# Substitutions in a minibinder against a TauD/TfdA-like protein

The target is a TauD/TfdA-like domain-containing protein from Pseudomonadota.

Target sequence: MSDTPAVLRLNSDARMELRRIGREGHPLLIIDDVLAEPEALIADALLADFAPPPHTRYPGLNAPLPAHYANGIVAAVNPLLARVFGMPAHLPKTLFGFFALATQAPEELEPIQKIPHHDSPDPFRIAMVHYLCRDMAGGTAFFRHKATGFEGVDARRRAAYVEQAALELEASGAGLTRHVNDETPNFEQIDFAPLKFNRLIIYRSHVLHSGLLEGASLSADPAVGRLTANSFIDIQRPAQSLS

Starting binder sequence: MEKLKKFIENFEAVDEDFDLDEFEFAGLLEVEEEKEDGNYIYFLQFGVNKEKGEYIAILFVYKEEEDSLYLIKTEIRYITKEQYEDLVEDYKNR

Modelled complex:
Amino acid sequence: MSDTPAVLRLNSDARMELRRIGREGHPLLIIDDVLAEPEALIADALLADFAPPPHTRYPGLNAPLPAHYANGIVAAVNPLLARVFGMPAHLPKTLFGFFALATQAPEELEPIQKIPHHDSPDPFRIAMVHYLCRDMAGGTAFFRHKATGFEGVDARRRAAYVEQAALELEASGAGLTRHVNDETPNFEQIDFAPLKFNRLIIYRSHVLHSGLLEGASLSADPAVGRLTANSFIDIQRPAQSLS
Amino acid sequence: MEKLKKFIENFEAVDEDFDLDEFEFAGLLEVEEEKEDGNYIYFLQFGVNKEKGEYIAILFVYKEEEDSLYLIKTEIRYITKEQYEDLVEDYKNR
Repeated sequence: MSDTPAVLRLNSDARMELRRIGREGHPLLIIDDVLAEPEALIADALLADFAPPPHTRYPGLNAPLPAHYANGIVAAVNPLLARVFGMPAHLPKTLFGFFALATQAPEELEPIQKIPHHDSPDPFRIAMVHYLCRDMAGGTAFFRHKATGFEGVDARRRAAYVEQAALELEASGAGLTRHVNDETPNFEQIDFAPLKFNRLIIYRSHVLHSGLLEGASLSADPAVGRLTANSFIDIQRPAQSLS
Repeated sequence: MEKLKKFIENFEAVDEDFDLDEFEFAGLLEVEEEKEDGNYIYFLQFGVNKEKGEYIAILFVYKEEEDSLYLIKTEIRYITKEQYEDLVEDYKNR
């Protein structure tokens, strides 16, 4: 049996859609059929050691991504990162990512896991979700916070947003009984990317978003669960370097 | 501009596996061209492996149809240091 990692190969028929979502016009890229051989990546996931995440509030299990995926996917999307997100193409980029399986029912979650979130106030921390599962409902949704009107939470907005969201969570968080959905209190869903096998979505990590897990398999078996590859890409060089 | 289009038109890939993590990319140039069968967008990414003294270019070719882009091909080749420096200069002048 071969354990040789596959070289990452893009599908020459991959189709991309760019949306400008909400009132604030945040970019959302959706790339369908992104890999030529997605089954090779799934095979890596089937051999991976899934464990509870030490560093995130992901509602399930994580495993390390293979290096060939991490290196290949960053290089492949770099032109789109530059054109759409304004990430300077020449700056070094790092990828932090993991395979993910959503396994927790709403009863297993803390209230903060039942509202939309942002991952970073840095506009150049870019999030990606690559769906590696089939035949289930859900996907990724994007939101506006009603009290502030914010659809993205950058450094300037973060203090006001966090204070307001914490008050709301204290007042009504104990009453949250479902995974995030389009009826989640205090938030309005503004866009939705349905789960689709071999779909890659790319967005700024400062936008308010959540996985939609209702109707998805919550199995811990990567062969039948809601398997994704989740990644964050960072730019390490300040644009204001003066000389 | 016309030099960049000619470079793209004569772009010939090398049949080799590249470890892109070994390269530091210096920039990205974009050329758009309307053809009889649609609009094409070319991205030319270029970089250097300073340790080995190697220079590469990556050509991404997209075809635009209505509201979608299709990745037609990706090609990678080694380039000369002079070619790399020309691309860096072109990028800085944009």

All structures and binding effects described here are computed predictions rather than measurements.

## Candidate 1: Y70R

Binder Tyr70 lies on the fourth strand. Its contacts are unknown, because the starting design cannot be placed reliably on the target. The predicted effect of Y70R is a large improvement in binding.

Arg70 rests against target Asp13 and Arg15 and forms a salt bridge with Asp13. That charge pair, which tyrosine cannot make, probably helps fix the strand in place. This candidate becomes the current lead.

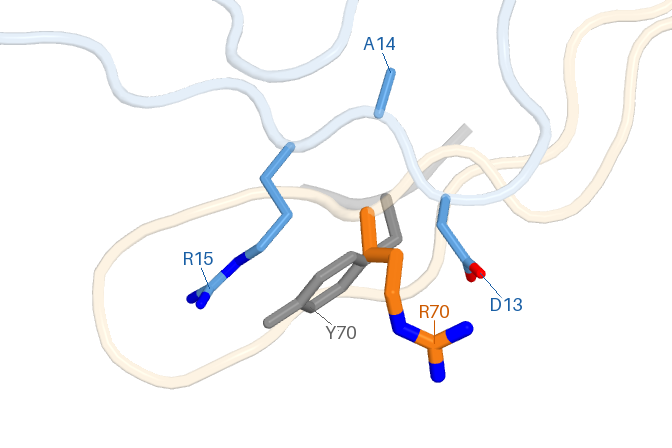
Y70R beside target Asp13, Ala14 and Arg15, with the old side chain in gray, the new one in orange and target residues in blue. Here and below, any dashes link polar atoms that lie close in one sampled model; some don't hold up in repeat predictions, and the text doesn't count them.

## Candidate 2: L71R

The neighboring binder residue, Leu71, lies against target Leu10 and Ala14 and shares a backbone hydrogen bond with Ala14. Relative to the current lead, L71R is predicted to make a much poorer binder.

The complex no longer has a dependable arrangement. A long, charged side chain probably fits badly among these nonpolar partners, so leucine stays.

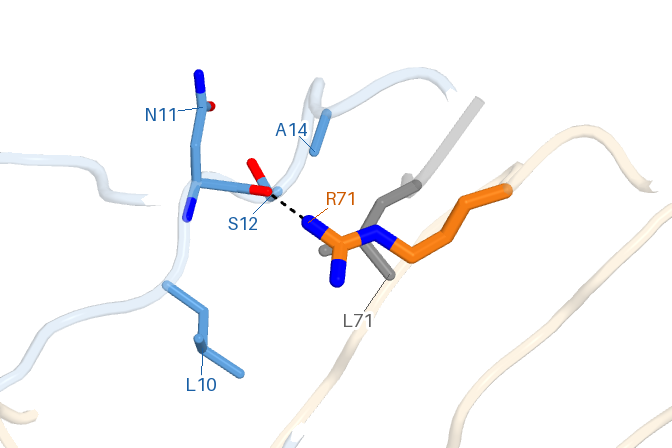
L71R with target Leu10, Asn11, Ser12 and Ala14.

## Candidate 3: D21S and S68D

Binder Asp21, in a loop, touches and hydrogen-bonds to target Asn71, while Ser68, on the fourth strand, grazes target Met16 and Glu17. If both substitutions are introduced, binding is expected to weaken sharply.

Ser21 keeps the contact but loses the hydrogen bond. Asp68 meets Met16 and Glu17 and forms a salt bridge with target Arg15, but the bridge from binder Arg70 to Asp13 disappears. The new charge pair may be a poor trade, although the two substitutions cannot be judged separately. Neither is kept.

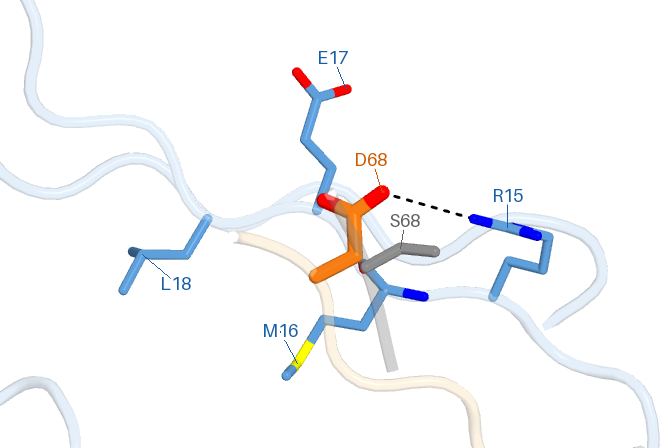
S68D with target Arg15, Met16, Glu17 and Leu18.

## Candidate 4: D21S and F60Y

The same change to binder Asp21, the partner of target Asn71, now accompanies one on the third strand, where Phe60 sits against target Leu10, Ala76 and Pro79. The prediction for this pair is a far worse binder, and the current lead stands.

Ser21 again lacks the hydrogen bond, and Tyr60 loses Ala76. Binder Glu32 gains a salt bridge with target Arg83, but the Arg70 bridge and the packing of Gln45 against target Asn78 are gone. The added hydroxyl may be awkward in a nonpolar patch, though it is not tested alone.

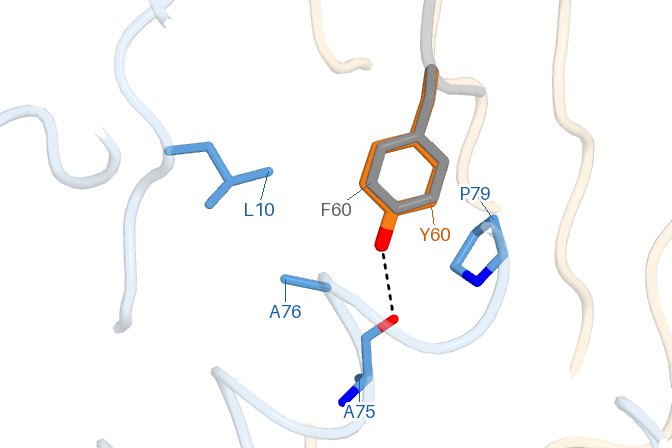
F60Y with target Leu10, Ala75, Ala76 and Pro79.

## Candidate 5: E30V and Q45E

Binder Glu30, on the first strand, forms a salt bridge with target Arg83. Gln45, on the second, leans on target Asn78 and hydrogen-bonds to both it and the backbone of Ala75. Introducing E30V and Q45E greatly lowers the predicted affinity.

No convincing complex emerges, and both are dropped. Valine cannot form the salt bridge, and glutamate lacks glutamine's hydrogen-bond donor, so either could contribute.

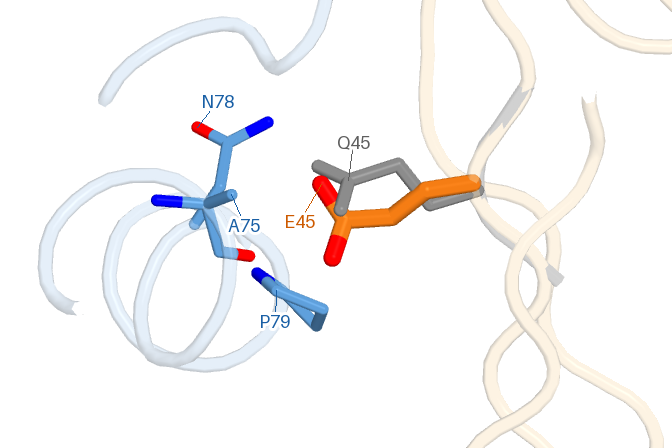
Q45E, laid onto the earlier design's pose, with target Ala75, Asn78 and Pro79.

## Candidate 6: I41V and F60L

Binder Ile41, on the second strand, just reaches target Arg83, while Phe60 covers target Leu10, Ala76 and Pro79. What this variant does to modelled binding is reduce it severely.

The binder's placement becomes uncertain, and the pair is discarded. Both side chains remain hydrophobic but shrink. Leucine may fill the patch less well than a phenyl ring, although an effect of Val41 cannot be excluded.

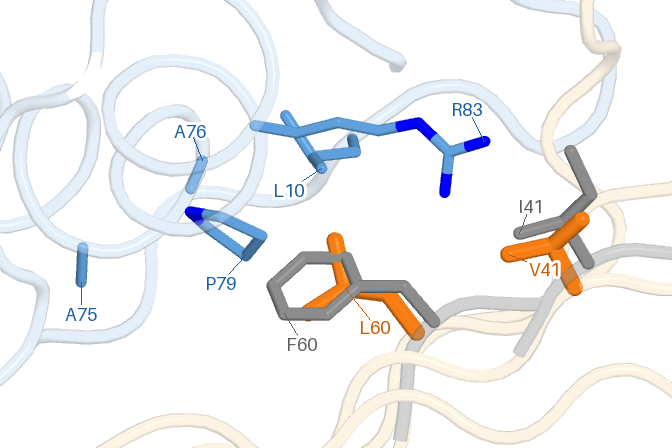
F60L and I41V with target Leu10, Ala75, Ala76, Pro79 and Arg83.

## Candidate 7: Q45E

This candidate changes only binder Gln45, the partner of target Ala75 and Asn78. Compared with the current lead, Q45E yields a much weaker binder in the prediction.

Glu45 still touches and hydrogen-bonds to Asn78, but the bond to the Ala75 backbone is lost, as is binder Arg70's salt bridge. A negative charge seems unwelcome against this helix. Glutamine stays, and Q45E could by itself account for the result of candidate 5.

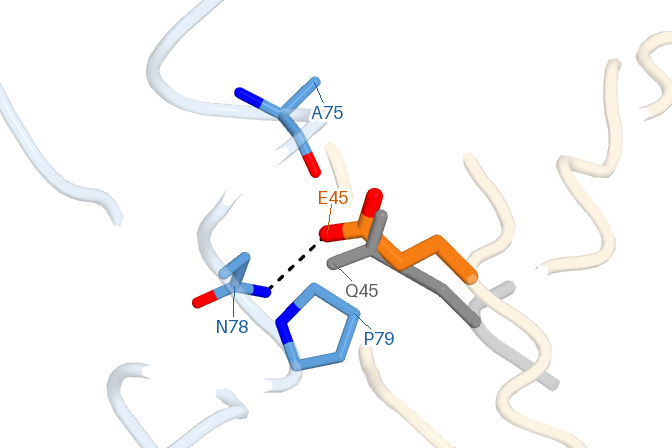
Q45E with target Ala75, Asn78 and Pro79.

## Candidate 8: L69K

Binder Leu69, on the fourth strand, meets target Met16 through both packing and a backbone hydrogen bond. If lysine replaces it, binding is predicted to fall steeply.

The model finds no trustworthy docking. Lysine could make the same backbone bond, so the likelier problem is a charged side chain replacing methionine's hydrophobic partner. Leucine is retained.

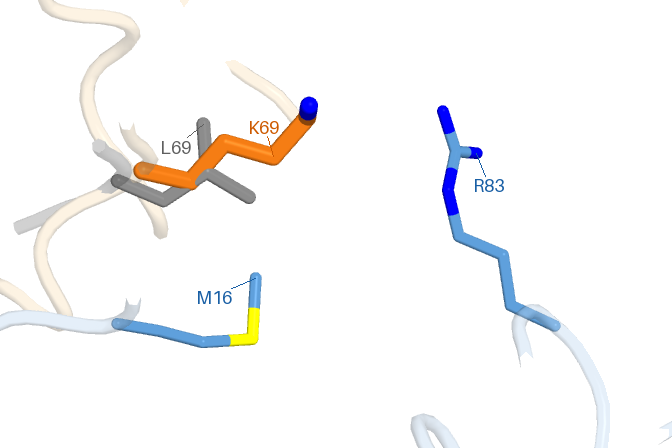
L69K, laid onto the earlier design's pose, with target Met16 and Arg83.

## Candidate 9: D21S and G27E

Binder Asp21 hydrogen-bonds to target Asn71, and Gly27, on the first strand, lightly touches target Ala89 and His90. The forecast for this pair is a better binder.

Ser21 only brushes Asn71, and Glu27 has no lasting target contact. The gain appears elsewhere, as binder Phe25 settles against target Val74, Asn78 and His90. Meanwhile, binder Gln45 loses its Ala75 bond and its packing on Asn78, and binder Tyr91 loses a hydrogen bond to His90.

Replacing a flexible glycine may steady the strand and position Phe25, but neither substitution is isolated. Both are carried forward in what is now the current lead.

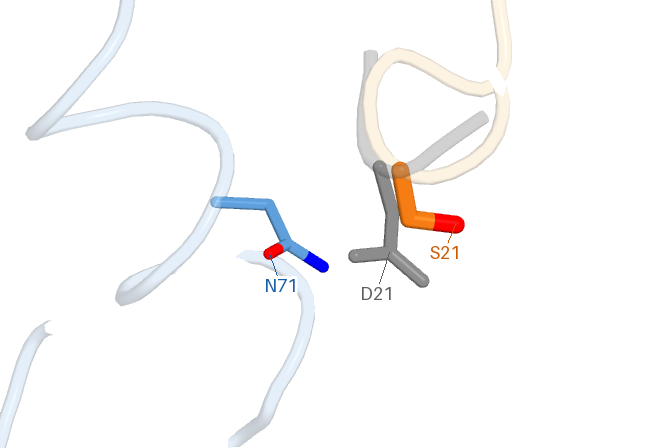
D21S with target Asn71.

## Candidate 10: S68D and R70Y

Binder Ser68 grazes target Met16. Arg70 bridges to target Asp13 and lies along Arg15 despite their like charges. Introducing S68D and R70Y lowers the computed affinity by a wide margin.

Asp68 sits near the similarly charged target Glu17, and Tyr70 only skims Ala14 and Arg15. Binder Glu65 loses a salt bridge with Arg15, and Phe25 leaves His90. Both repulsion and lost charge pairs may contribute, and the current lead is unchanged.

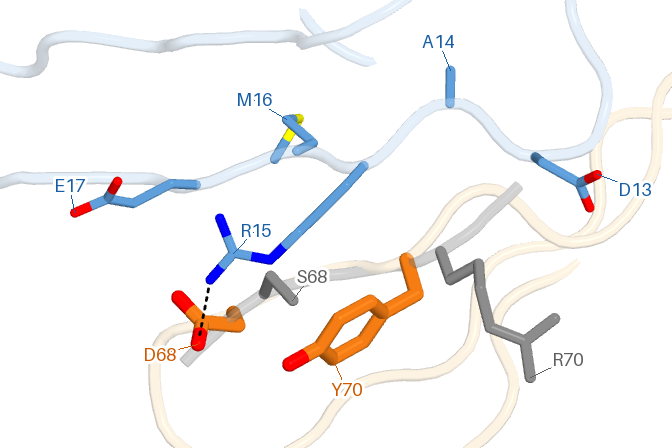
R70Y and S68D with target Asp13, Ala14, Arg15, Met16 and Glu17.

## Candidate 11: L71R

Binder Leu71, still against target Leu10 and Ala14, is now replaced in the current lead. The effect of L71R on predicted binding is a large reduction.

Arg71 hydrogen-bonds to the backbone of target Asn11 and touches Met16, and binder Ser21 moves closer to target Asn71. However, leucine's contacts vanish, along with the Arg70 salt bridge and Phe25's contact with His90. Arginine apparently disturbs the strand pairing, and it is not adopted.

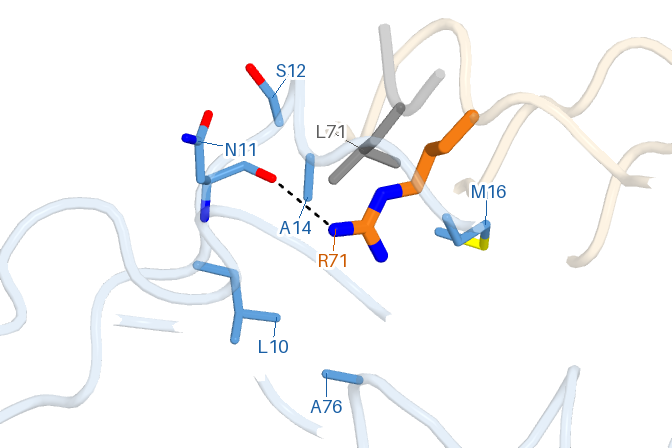
L71R with target Leu10, Asn11, Ser12, Ala14, Met16 and Ala76.

## Candidate 12: R70Y

Here the only change is to binder Arg70, which contacts target Asp13 and Arg15. Relative to the current lead, R70Y makes a far poorer predicted binder.

Tyr70 rests on Arg15 but cannot bridge to Asp13. Binder Ser21 again closes on target Asn71, while the binder's Glu65, Leu71 and Phe25 lose their contacts with Arg15, Ala14 and His90, respectively. This reversal of candidate 1 suggests that the charge pair supports the wider interface. Arginine stays.

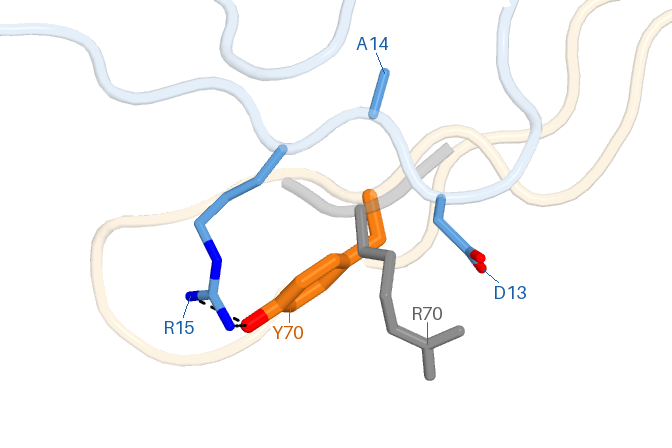
R70Y with target Asp13, Ala14 and Arg15.

## Candidate 13: R70Y and L71R

Together, these substitutions move the arginine one place along the binder strand, replacing the partners of target Asp13 and Arg15 and of Leu10 and Ala14. If both are made, modelled binding weakens greatly.

Tyr70 makes no persistent contact, and Arg71 only grazes target Asn11 and Ala14. The Glu65 bridge and Phe25's contact with His90 also go. Adjacent strand side chains point in opposite directions, which probably explains why the shifted charge cannot compensate. The pair is set aside.

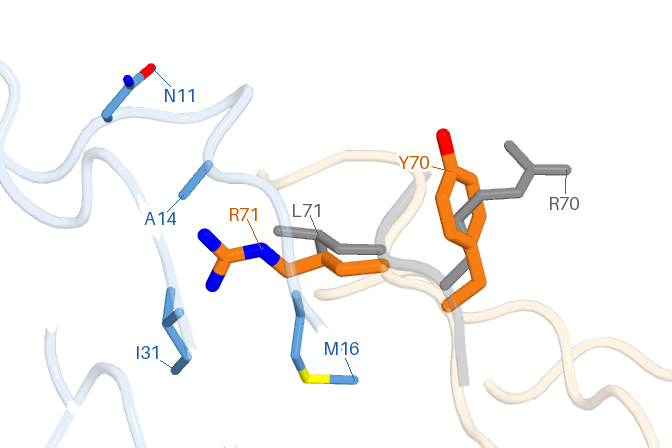
L71R and R70Y, with the old binder laid onto the new pose, near target Asn11, Ala14, Met16 and Ile31.

## Candidate 14: F60H and S68D

Binder Phe60 covers target Leu10, Ala76 and Pro79, while Ser68 lies at the edge of target Met16. This combination is expected to give a much worse binder.

No reliable complex is found, and neither substitution is kept. Histidine's smaller, more polar ring may suit the nonpolar patch poorly, but Asp68 could also be responsible.

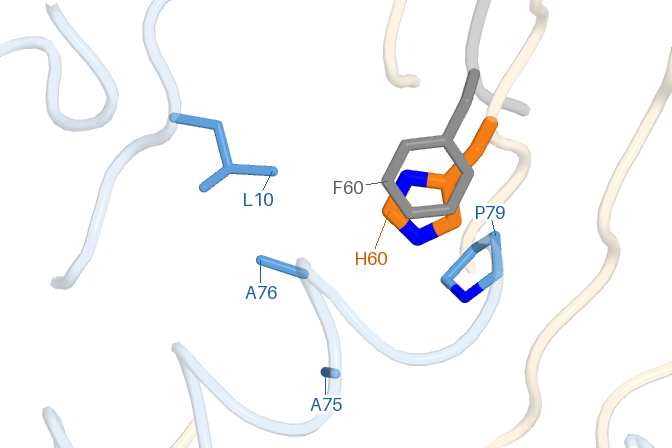
F60H with target Leu10, Ala75, Ala76 and Pro79.

## Candidate 15: I76M

Binder Ile76, farther along the fourth strand, has no consistent contact with the target. Introducing I76M leaves the predicted affinity about the same.

Met76 likewise stays clear of the target, which probably explains why this hydrophobic exchange matters little. The current lead keeps isoleucine.

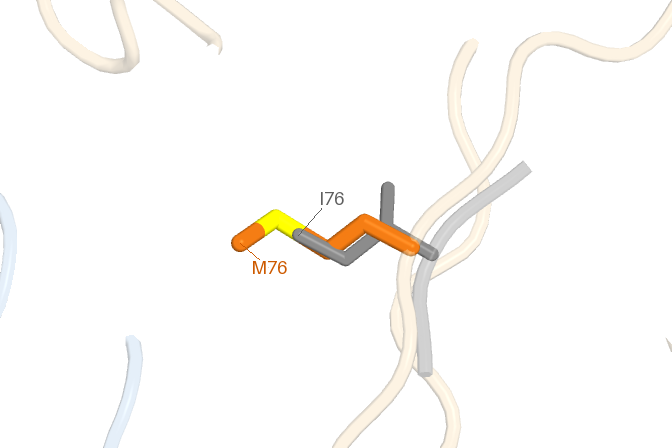
I76M, with no target residue close enough to be drawn.

## Candidate 16: S68D and L69K

Both binder positions meet target Met16, Ser68 lightly and Leu69 through packing and a backbone hydrogen bond. What this variant does to computed binding is cut it sharply.

The binder has no well-defined position, and the pair is dropped. L69K alone does the same in candidate 8, so losing the leucine may be explanation enough.

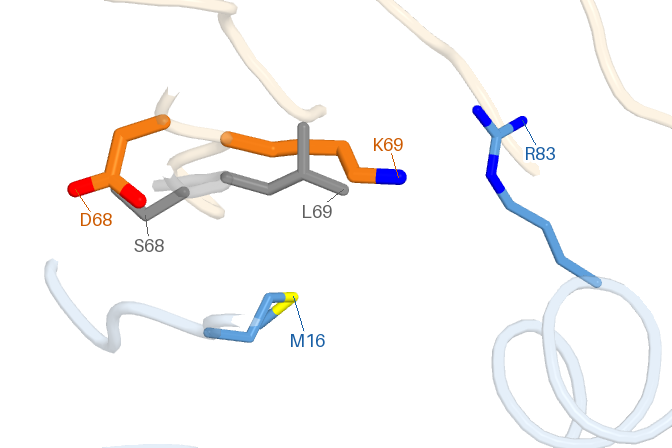
L69K and S68D, laid onto the earlier design's pose, with target Met16 and Arg83.

## Candidate 17: Q45E and S68D

In the current lead, binder Gln45 hydrogen-bonds to target Asn78, and Ser68 brushes target Met16. Against that design, Q45E with S68D is predicted to bind far more weakly.

Glu45 keeps the bond and presses against Ala75 and Asn78, while Asp68 skims target Arg15 through Leu18. Binder Ser21, Leu28 and Tyr62 gain packing with target Asn71, Asn78 and Leu80, respectively, but Phe25 loses Val74, Asn78 and His90. The added charges may shift the binder at the expense of that aromatic contact. Neither is retained.

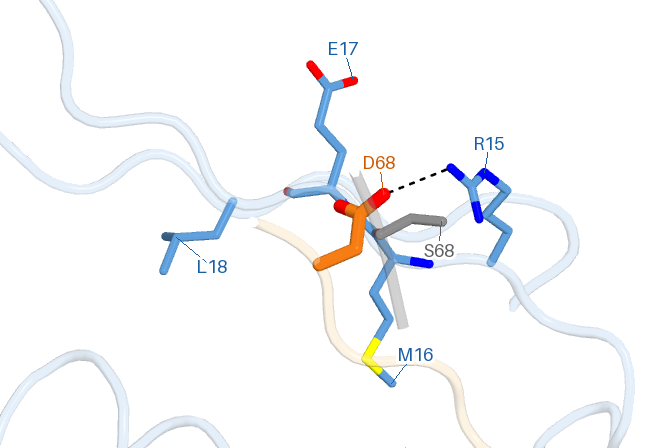
S68D with target Arg15, Met16, Glu17 and Leu18.

## The resulting design

Candidate 9 is the best overall. It carries D21S, G27E and Y70R, has a confidently modelled interface, and is predicted to bind far better than the starting design.

Final binder sequence: MEKLKKFIENFEAVDEDFDLSEFEFAELLEVEEEKEDGNYIYFLQFGVNKEKGEYIAILFVYKEEEDSLRLIKTEIRYITKEQYEDLVEDYKNR

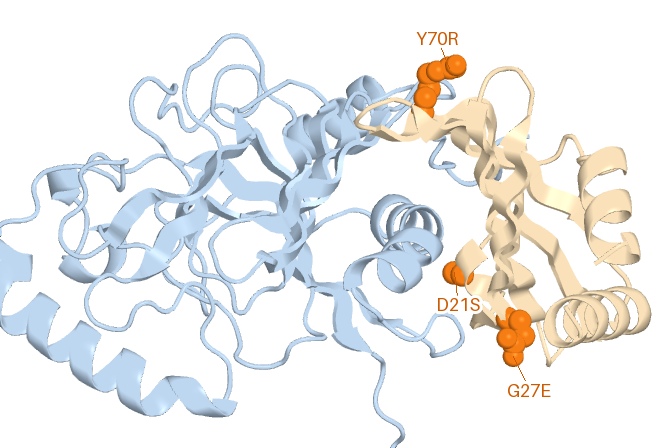
The whole final complex, with the target in pale blue, the binder in pale orange and side chains that differ from the start as orange spheres.

## What the predictions favor

The predictions favor a binder strand paired with the target backbone at Ala14 and Met16. Binder positions 69 and 71 suit leucine, which covers target Met16, Leu10 and Ala14. Between them, position 70 suits a positive arginine facing target Asp13.

Against the target's helical surface and nearby loops, nonpolar side chains are favored: binder Phe60 on Leu10, Ala76 and Pro79, Phe25 on Val74, Ala75, Asn78, His90 and Lys93, Leu28 on Pro79 and Ala89, and Phe43 on Pro79 and Arg83. Binder Tyr62 adds packing on Met16, and neutral Gln45 hydrogen-bonds to Asn78. Binder Asp17, Glu30 and Glu65 pair with target Arg9, Arg83 and Arg15, respectively. Several of these contacts are never tested by substitution.

The clearest changes to avoid are lysine at binder position 69, arginine at 71, tyrosine at 70 and glutamate at 45. Aspartate at 68, valine at 30 or 41, and replacements for Phe60 also fare poorly, but appear only alongside other substitutions, so the case against them is less certain.